This site posed a mixed chemical problem. A small nonpolar patch lay among aspartates, serines and amides, so a binder had to cover the hydrocarbon while replacing the hydrogen bonds that nearby polar groups would otherwise make with water. The target was phosphoribosylpyrophosphate synthetase from Bacteroidota, possibly just one domain of it.

Target sequence: MNNYDTLSEAINDLQANGYTYDFNLKPKCLECASLKLELNPEDFEVDETFRFEGMSSTDDNSILYAISSKNGIKGLLVDAYGVYAENISEAMRKKLR

Starting minibinder, two helices joined by a loop: QQQQELDEMEAALIRQLKRLIKEFEREKGKGGHNKLILRLIRKLIKKILRKIRKIRKKKAKNQ

The predicted pose of the binder on its target:
């Protein structure tokens, strides 16, 4: 279990381990804008998940996903935990759980 | 009761936002700052601001 105090520390370590791309969350896929590429749920796996919580009891936590594709593309997705949950497909929700 | 829940949600998001802005400014102030860190934090800040605006819009309709 990796233990990071800040988002920046986690991103530094993950980038050093090859997670260099920046993913965007879309309703049915992940987008990598720099590669003009979309990854469907079957095209990627979440390697690690990190949560950065405040004192809140709501869906306002930051979450960081380390993601790899079948073709070896490794990148990061940031989300405010629960912010996008309402507008993603079930297949994506199962992958990002 | 709904108004109280919205106020608490907004307050929590504002606290999260302030923490992320501090983290962004700390990284930006480095001589060799990490562009990936800045890009990812900026994206998260934008998502949080959007949620705050939605909450404020809901609160305005309740008046």
């Amino acid at each position: 279990m990796n233990n990071y105090d800040t988002l920046s520390e986690a991103i530094n370590d993950l980038q050093a381990n090859g997670y260099t791309y920046d993913f965007n969350l879309k309703p049915k896929c992940l987008e990598c804008a720099s590669l003009k590429l979309e990854l469907n749920p079957e095209d990627f796996e979440v390697d690690e998940t990190f949560r950065f919580e405040g004192m809140s009891s709501t869906d306002d936590n930051s979450i960081l996903y380390a993601i790899s594709s079948k073709n070896g593309i490794k990148g990061l997705l940031v989300d405010a935990y629960g912010v996008y949950a309402e507008n993603i497909s079930e297949a994506m929700r199962k992958k990002l759980r | 009761q709904q108004q109280q829940e919205l106020d608490e949600m907004e307050a929590a998001l504002i606290r999260q936002l302030k923490r992320l802005i501090k983290e962004f400014e700390r990284e930006k102030g480095k001589g060799g700052h990490n562009k990936l860190i800045l890009r990812l934090i900026r994206k998260l800040i934008k998502k949080i601001l959007r949620k705050i605006r939605k909450i404020r819009k809901k609160k305005a309709k309740n008046q």

Nothing here was measured: the complexes were computed, and each effect on binding was inferred from how the modelled interface was rated. Edited residues always belonged to the binder, and their contact partners to the target. The baseline was the best design so far, initially the starting one.

## Round 1

The edits were Met9 to Arg, Leu40 to Ser and Lys51 to Ile. Leu40, in the second helix, had rested on target Ile11, Asp22, Leu76 and Val78; the others had made little contact. The set was predicted to be tolerated, but was not kept. Ser40 touched only Val78, while Arg9 formed a salt bridge with Asp60 that may have offset the lost packing.

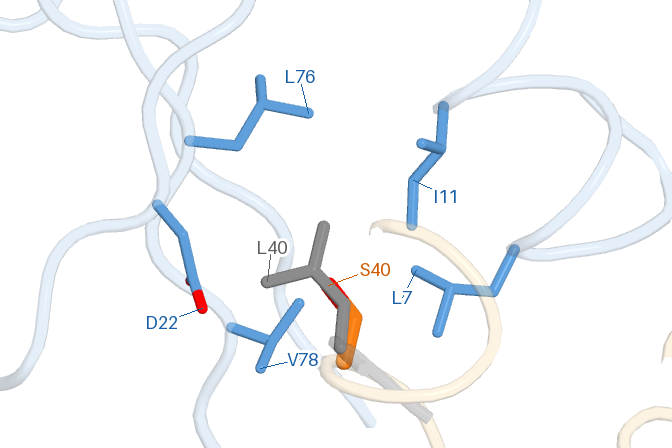
Leu40 to Ser near target Ile11, Leu76 and Val78, with the old side chain gray, the new one orange and target residues blue. Here and below, any dashes link polar atoms that lie close in one sampled model; the text follows the consensus of the predictions, so the two can differ.

## Round 2

Glu23 to His, Arg26 to Leu and Leu40 to Gln came together. Glu23, in the first helix, had hydrogen-bonded to target Leu7 and Ser8, Leu40 had covered the nonpolar patch, and Arg26 had no steady partner. The edits were predicted to weaken binding severely and were dropped. The binder could not be placed reliably, so no contacts could be read; disturbing two contact points at once was a plausible cause.

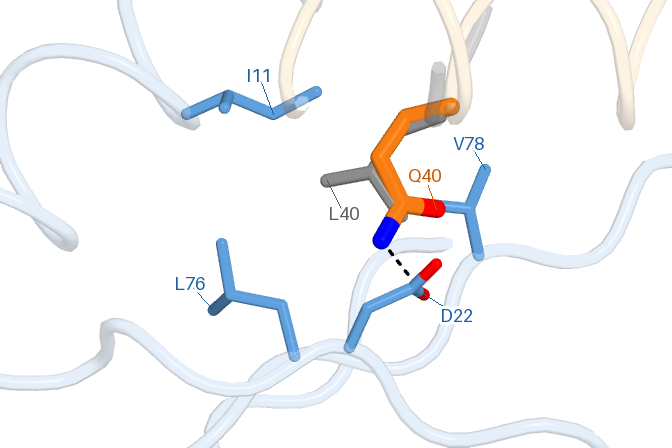
Leu40 to Gln near target Ile11, Asp22, Leu76 and Val78.

## Round 3

This round combined Arg26 to Ala, Arg39 to Ile and Lys43 to Arg. Arg39 and Lys43 had both formed salt bridges with target Asp22. The modelled interface held level, and the baseline stayed. Arg43 preserved its bridge while Ile39 merely leaned on Asp22, suggesting that one positive partner could suffice.

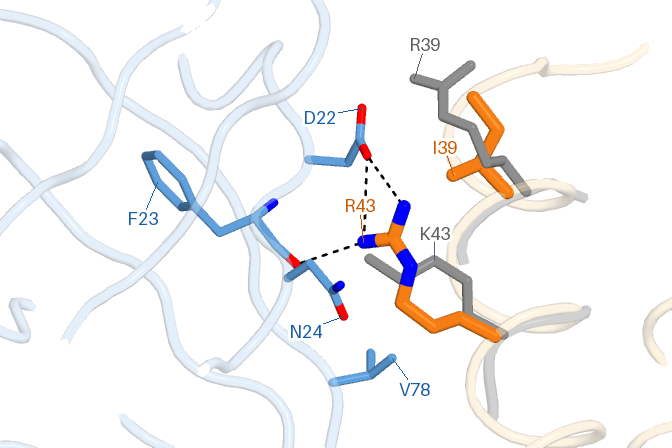
Lys43 to Arg and Arg39 to Ile beside target Asp22, Phe23 and Asn24.

## Round 4

Arg26 to Gln and Arg39 to Thr accompanied Ile48 to Phe. Arg39 had paired with target Asp22, and Ile48 had grazed Ala80. Predicted binding hardly moved, and nothing was retained. Thr39 lost the salt bridge, while Phe48 lay against Asp60 and Ala80, possibly an even trade.

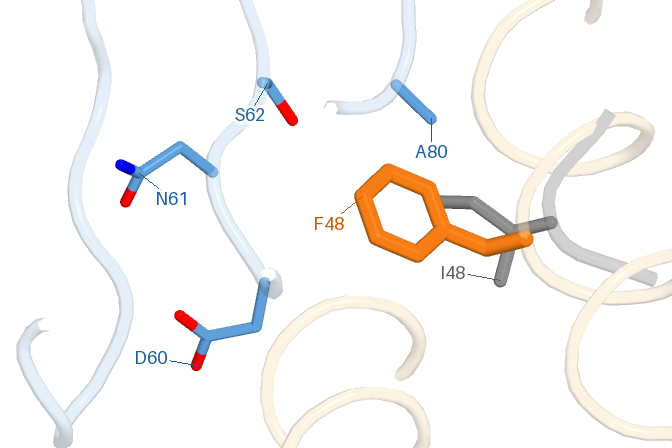
Ile48 to Phe near target Asp60 and Ala80.

## Round 5

The edits were Leu13 to Phe, Asn34 to Asp and Lys47 to Arg. Leu13 had touched target Asp60, the loop residue Asn34 had hydrogen-bonded to Asn12 and Gln15, and Lys47 had paired with Asp79. The modelled interface deteriorated. Arg47 reached both Asp79 and Glu86, but Phe13 left Asp60, and Asp34, lacking the amide donor, lost both bonds. Those losses probably outweighed the extra bridge.

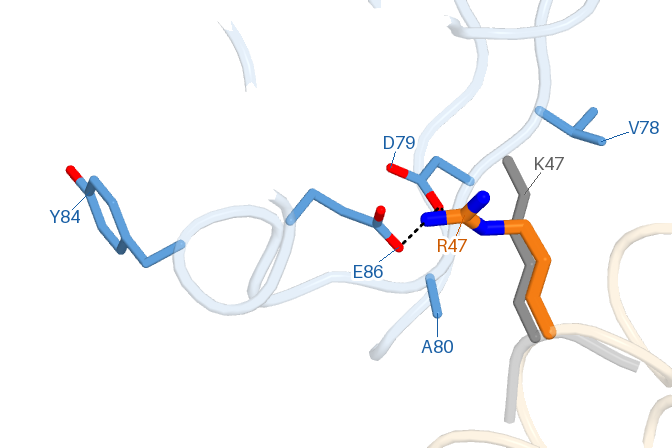
Lys47 to Arg near target Asp79 and Glu86.

## Round 6

Leu36 to Phe was tried alone. Early in the second helix, the leucine had contacted target Ile11, Gln15 and Thr20. The edit was predicted to be neutral and was not adopted. The larger ring also reached Tyr21 and Leu76; the contacts did not explain why this brought no gain.

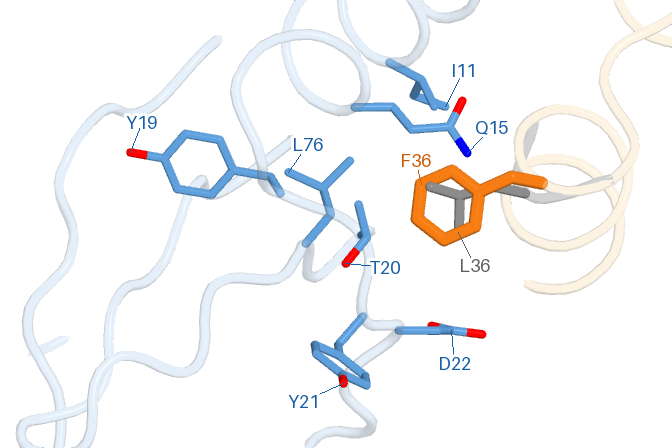
Leu36 to Phe among target Ile11, Gln15, Tyr21 and Leu76.

## Round 7

Glu23 to Asp shortened a side chain that had hydrogen-bonded to the backbone of target Leu7 and Ser8, and to the Ser8 hydroxyl. This was predicted to weaken binding. Asp23 made no lasting contact. Exposed backbone NH groups at the start of a helix suit a carboxylate, and in this setting the shorter one apparently fell short of them.

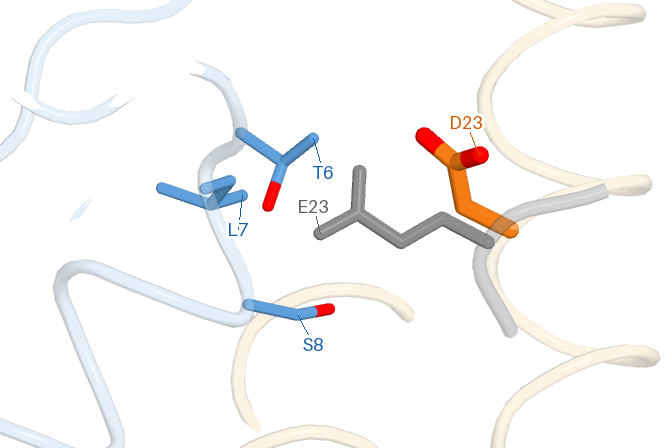
Glu23 to Asp beside target Thr6, Leu7 and Ser8.

## Round 8

Arg19 to Tyr, Lys47 to Arg and Lys54 to Met were combined. Arg19 had skimmed the region around target Gly54, Lys47 had paired with Asp79, and Lys54 had been free. The combination was predicted to be damaging. Arg47 kept the bridge and the other two found little, but binder Glu23 lost its bonds to the target backbone, hinting at a shifted pose.

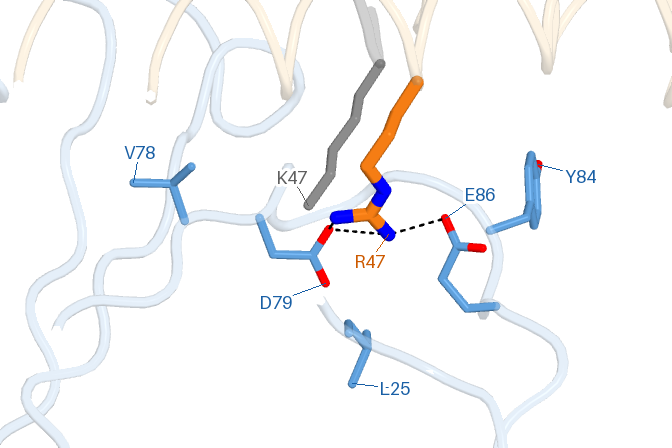
Lys47 to Arg near target Val78, Asp79 and Glu86.

## Round 9

Glu23 to Asn placed a neutral amide where the carboxylate had held target Leu7 and Ser8. The modelled interface deteriorated, leaving the baseline unchanged. Asn23 bonded to Ser8 but missed the backbone, probably through shorter reach, lost charge or both.

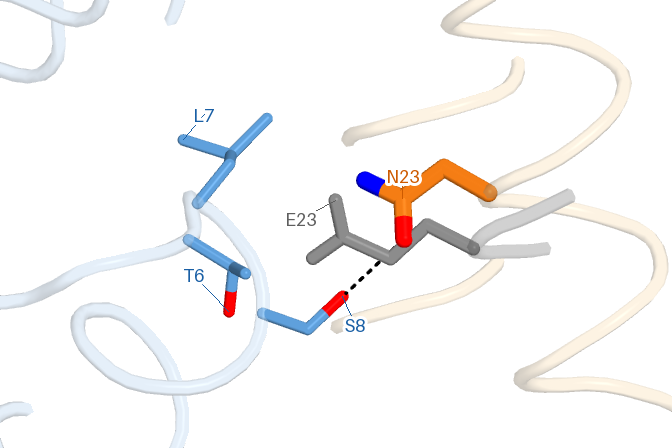
Glu23 to Asn beside target Thr6, Leu7 and Ser8.

## Round 10

Glu23 to Asp and Leu36 to Phe returned, joined by Ile37 to Thr. All three had contacted the target helix running from Leu7 to Gln15, with Ile37 against Ser8 and Ile11. The trio was predicted to strengthen binding and became the baseline.

Thr37 kept that packing and added a hydrogen bond to Asn12, Phe36 spread onto Tyr21 and Leu76, and Asp23 now reached the backbone of Leu7 and Ser8. Binder Glu27 and Ile41 also engaged this helix. The smaller threonine may have allowed a closer approach that suited aspartate, though it was never tested alone.

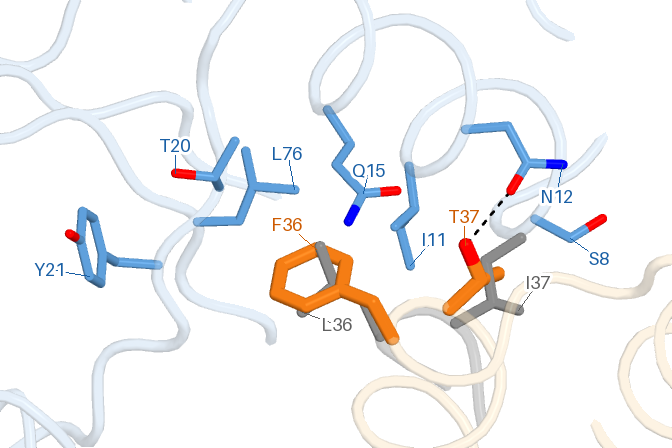
Leu36 to Phe and Ile37 to Thr near target Ser8, Ile11, Asn12 and Tyr21.

## Round 11

The edits were Leu13 to His, Gln16 to His and Lys47 to Met. Leu13 had grazed target Asp60, Gln16 had touched Asp60 and bonded to Ser62, and Lys47 had paired with Asp79. They were predicted to be tolerated, without displacing the baseline. His13 had no partner, His16 lay against Asn61 and kept the Ser62 bond, and Met47 traded the salt bridge for packing. Gains and losses may have cancelled.

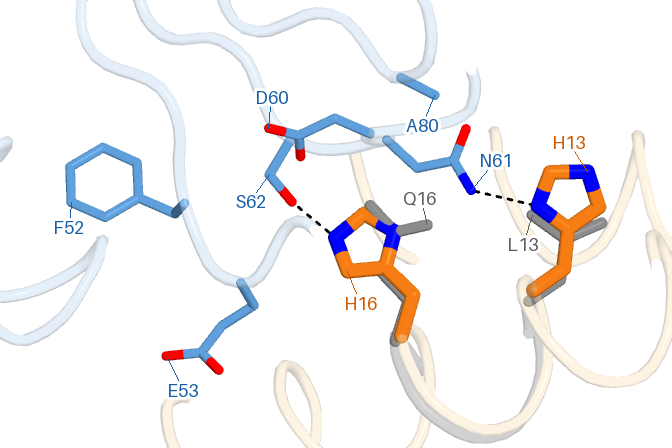
Gln16 to His and Leu13 to His near target Asp60, Asn61 and Ser62.

## Round 12

Gln16 to Ser came with Ile41 to Phe and Lys51 to Met. Gln16 had engaged target Asp60 and Ser62, Ile41 Leu7 and Ser8, and Lys51 Ala80. Weaker binding was predicted. Ser16 lost the Ser62 bond, and although Phe41 and Met51 kept their partners, binder Asp23 lost its hydrogen bonds. Serine may have been too short, or the ring may have pushed the target helix away.

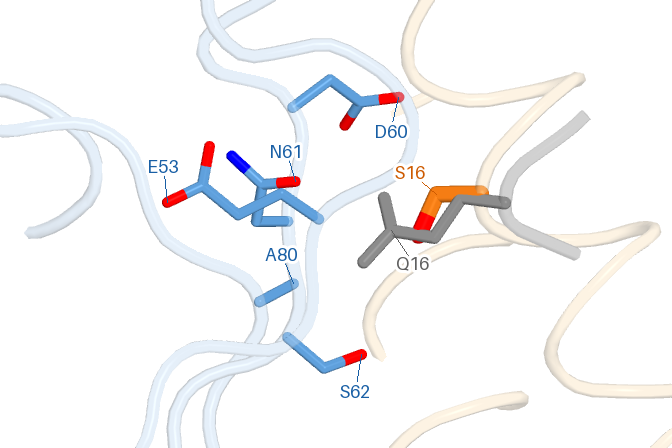
Gln16 to Ser near target Asp60, Asn61 and Ser62.

## Round 13

Gln16 to His was made by itself, at the first-helix position facing target Asp60 and Ser62. The modelled interface improved, and the edit entered the baseline. His16 hydrogen-bonded to backbone and side chain of both residues and packed against Asn61, while binder Arg19 gained contacts with Gly54 and Asn61. A rigid ring able to donate and accept hydrogen bonds probably fitted this polar stretch better than flexible glutamine.

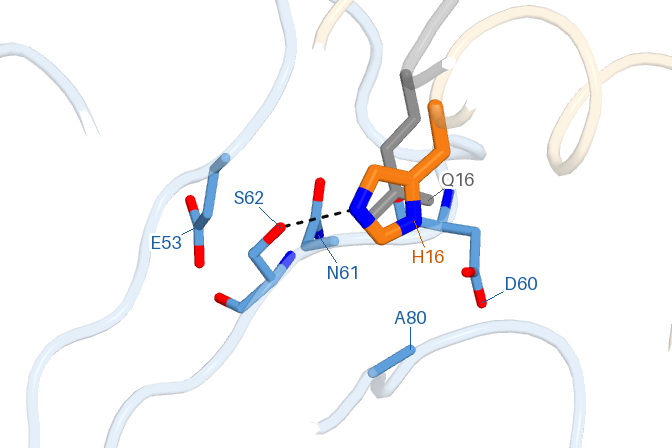
Gln16 to His near target Asp60, Asn61 and Ser62.

## Round 14

Phe36 to His, Lys43 to Glu and Lys51 to Phe were combined. Phe36 had covered target Ile11, Tyr21 and Leu76, while the lysines had paired with Asp22 and Glu86, respectively. The set was predicted to be highly damaging. His36 left the nonpolar residues and bonded to Gln15 and Asp22, and both salt bridges vanished. Lost packing and repulsion between binder Glu43 and target Asp22 could each have contributed.

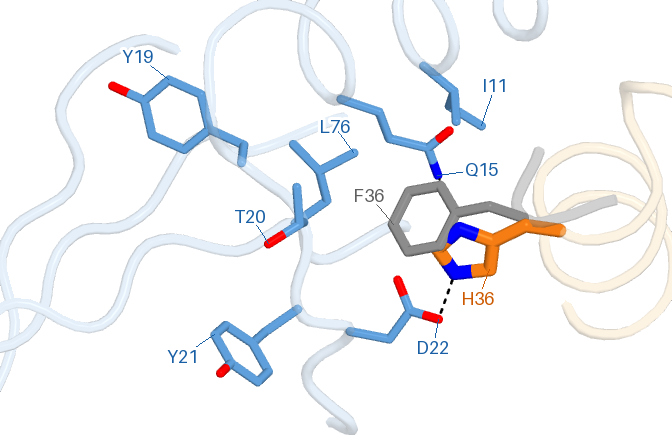
Phe36 to His among target Ile11, Gln15, Asp22 and Leu76.

## Round 15

The edits were Met9 to Tyr, Leu20 to Tyr and Ile48 to Met. Met9 had rested on target Val83 and Tyr84; the others had made only glancing contacts. The modelled interface deteriorated sharply. Tyr20 bonded to Ser62, but Tyr9 lost the packing, and binder Ala12, Arg15 and His16 lost interactions with Asp59 or Asp60. Added bulk may have displaced the first helix.

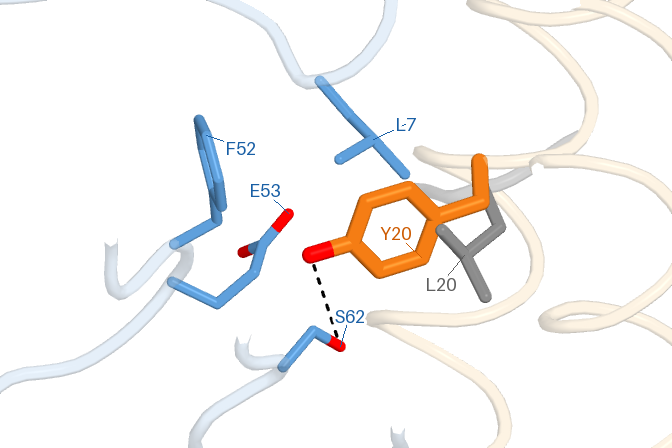
Leu20 to Tyr near target Leu7, Glu53 and Ser62.

## Round 16

Arg26 to Met, Lys30 to Arg and Ile48 to Gln altered residues that had only brushed the target, at Thr6, Asn12, and Asp60 and Ala80, respectively. Predicted binding was essentially unchanged, so the baseline stood. Gln48 gained a hydrogen bond to Asp60, perhaps worth little more than the bonds to water it replaced.

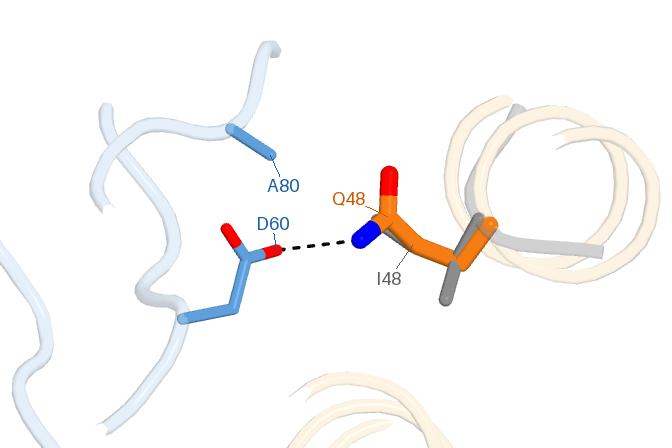
Ile48 to Gln near target Asp60 and Ala80.

## Round 17

Phe36 to Leu restored the starting residue where the ring had spanned target Ile11, Gln15, Thr20, Tyr21 and Leu76. This was predicted to weaken binding greatly. Leu36 lost Ile11, Tyr21 and Leu76, and distant binder residues Met9, Ala12 and Leu13 also lost contacts. Since the opposite swap had been neutral in round 6, the ring's value seemed to depend on the edits adopted since.

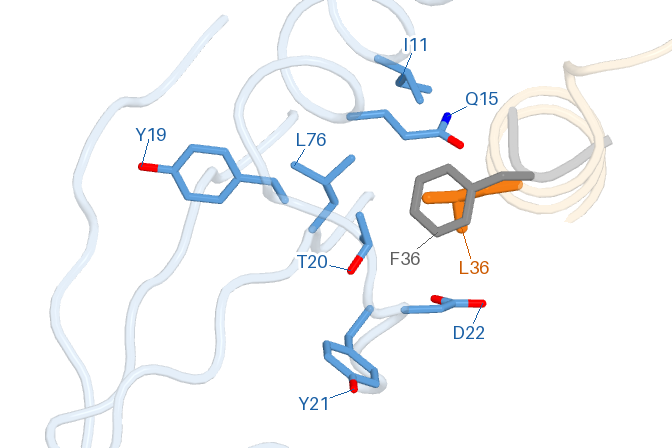
Phe36 to Leu among target Ile11, Gln15, Tyr21 and Leu76.

## Round 18

Lys47 to Met removed a charge that had bridged target Asp79 and Glu86. The edit was predicted to be damaging. Met47 lay against Val78 and Asp79 and its backbone bonded to Tyr81, apparently a poor exchange for the salt bridges. A similar cost may have masked the benefit of binder His16 in round 11.

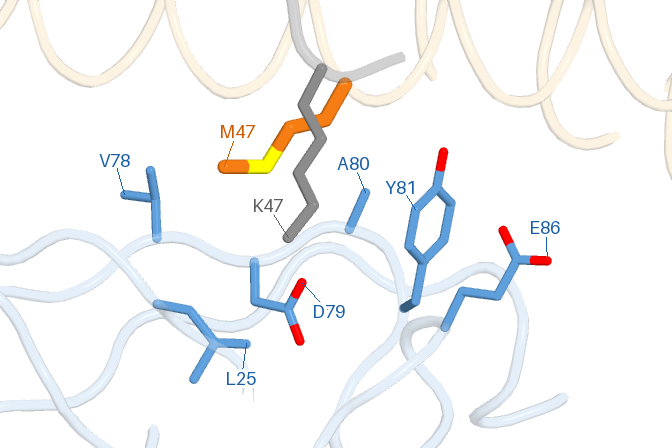
Lys47 to Met near target Val78, Asp79, Tyr81 and Glu86.

## Round 19

His16 to Gln and Asp23 to Glu, both reversions, came with Ile48 to Val. His16 had gripped target Asp60 and Ser62, Asp23 had held Leu7 and Ser8, and Ile48 had been marginal. The modelled interface deteriorated markedly. Glu23 kept the hydrogen bonds, but Gln16 made none to Asp60, and binder Arg19 and Ile41 lost contacts. Losing histidine probably mattered, given round 13, though the other edits could have added to the cost.

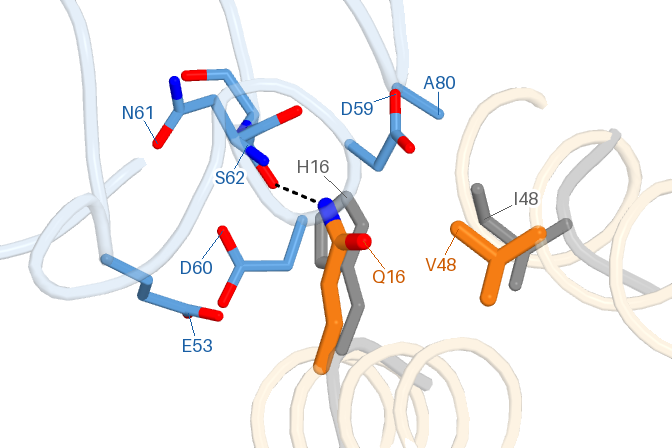
His16 to Gln and Ile48 to Val near target Asp60, Asn61, Ser62 and Ala80.

## The resulting design

The best design was the baseline from round 13, carrying Gln16 to His, Glu23 to Asp, Leu36 to Phe and Ile37 to Thr. Its interface was modelled with confidence, and it was predicted to bind far better than the start.

Final sequence: QQQQELDEMEAALIRHLKRLIKDFEREKGKGGHNKFTLRLIRKLIKKILRKIRKIRKKKAKNQ

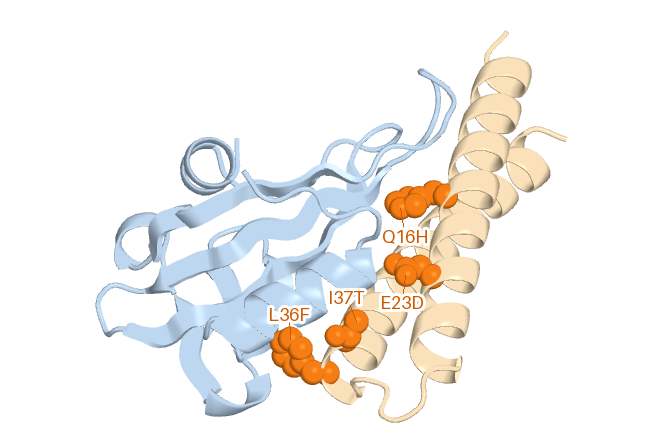
The whole final complex, with the target pale blue, the binder pale orange and side chains that differ from the start as orange spheres.

## What the predictions favored

On the binder's first helix, the predictions favored well-placed polar groups: histidine at 16 against target Asp60 to Ser62, and a carboxylate at 23 for the backbone of Leu7 and Ser8. Aspartate served there only alongside binder Phe36 and Thr37.

On the second helix, they favored a nonpolar aromatic ring at 36 over target Ile11, Tyr21 and Leu76, together with a small hydrogen-bonding residue at 37 beside Asn12. Binder Leu40 covered the adjoining patch, and positive side chains at 43 and 47 met target Asp22, Asp79 and Glu86. Binder positions 26, 39 and 48 accepted several substitutions.

The predictions argued against shrinking Phe36 in the improved design or removing the charge at 23 or 47. Less certainly, because the edits came in groups, they disfavored acids at 34 or 43, serine at 16, and bulky rings at 9, 20 or 41. A new local contact was seldom enough when established ones were lost elsewhere.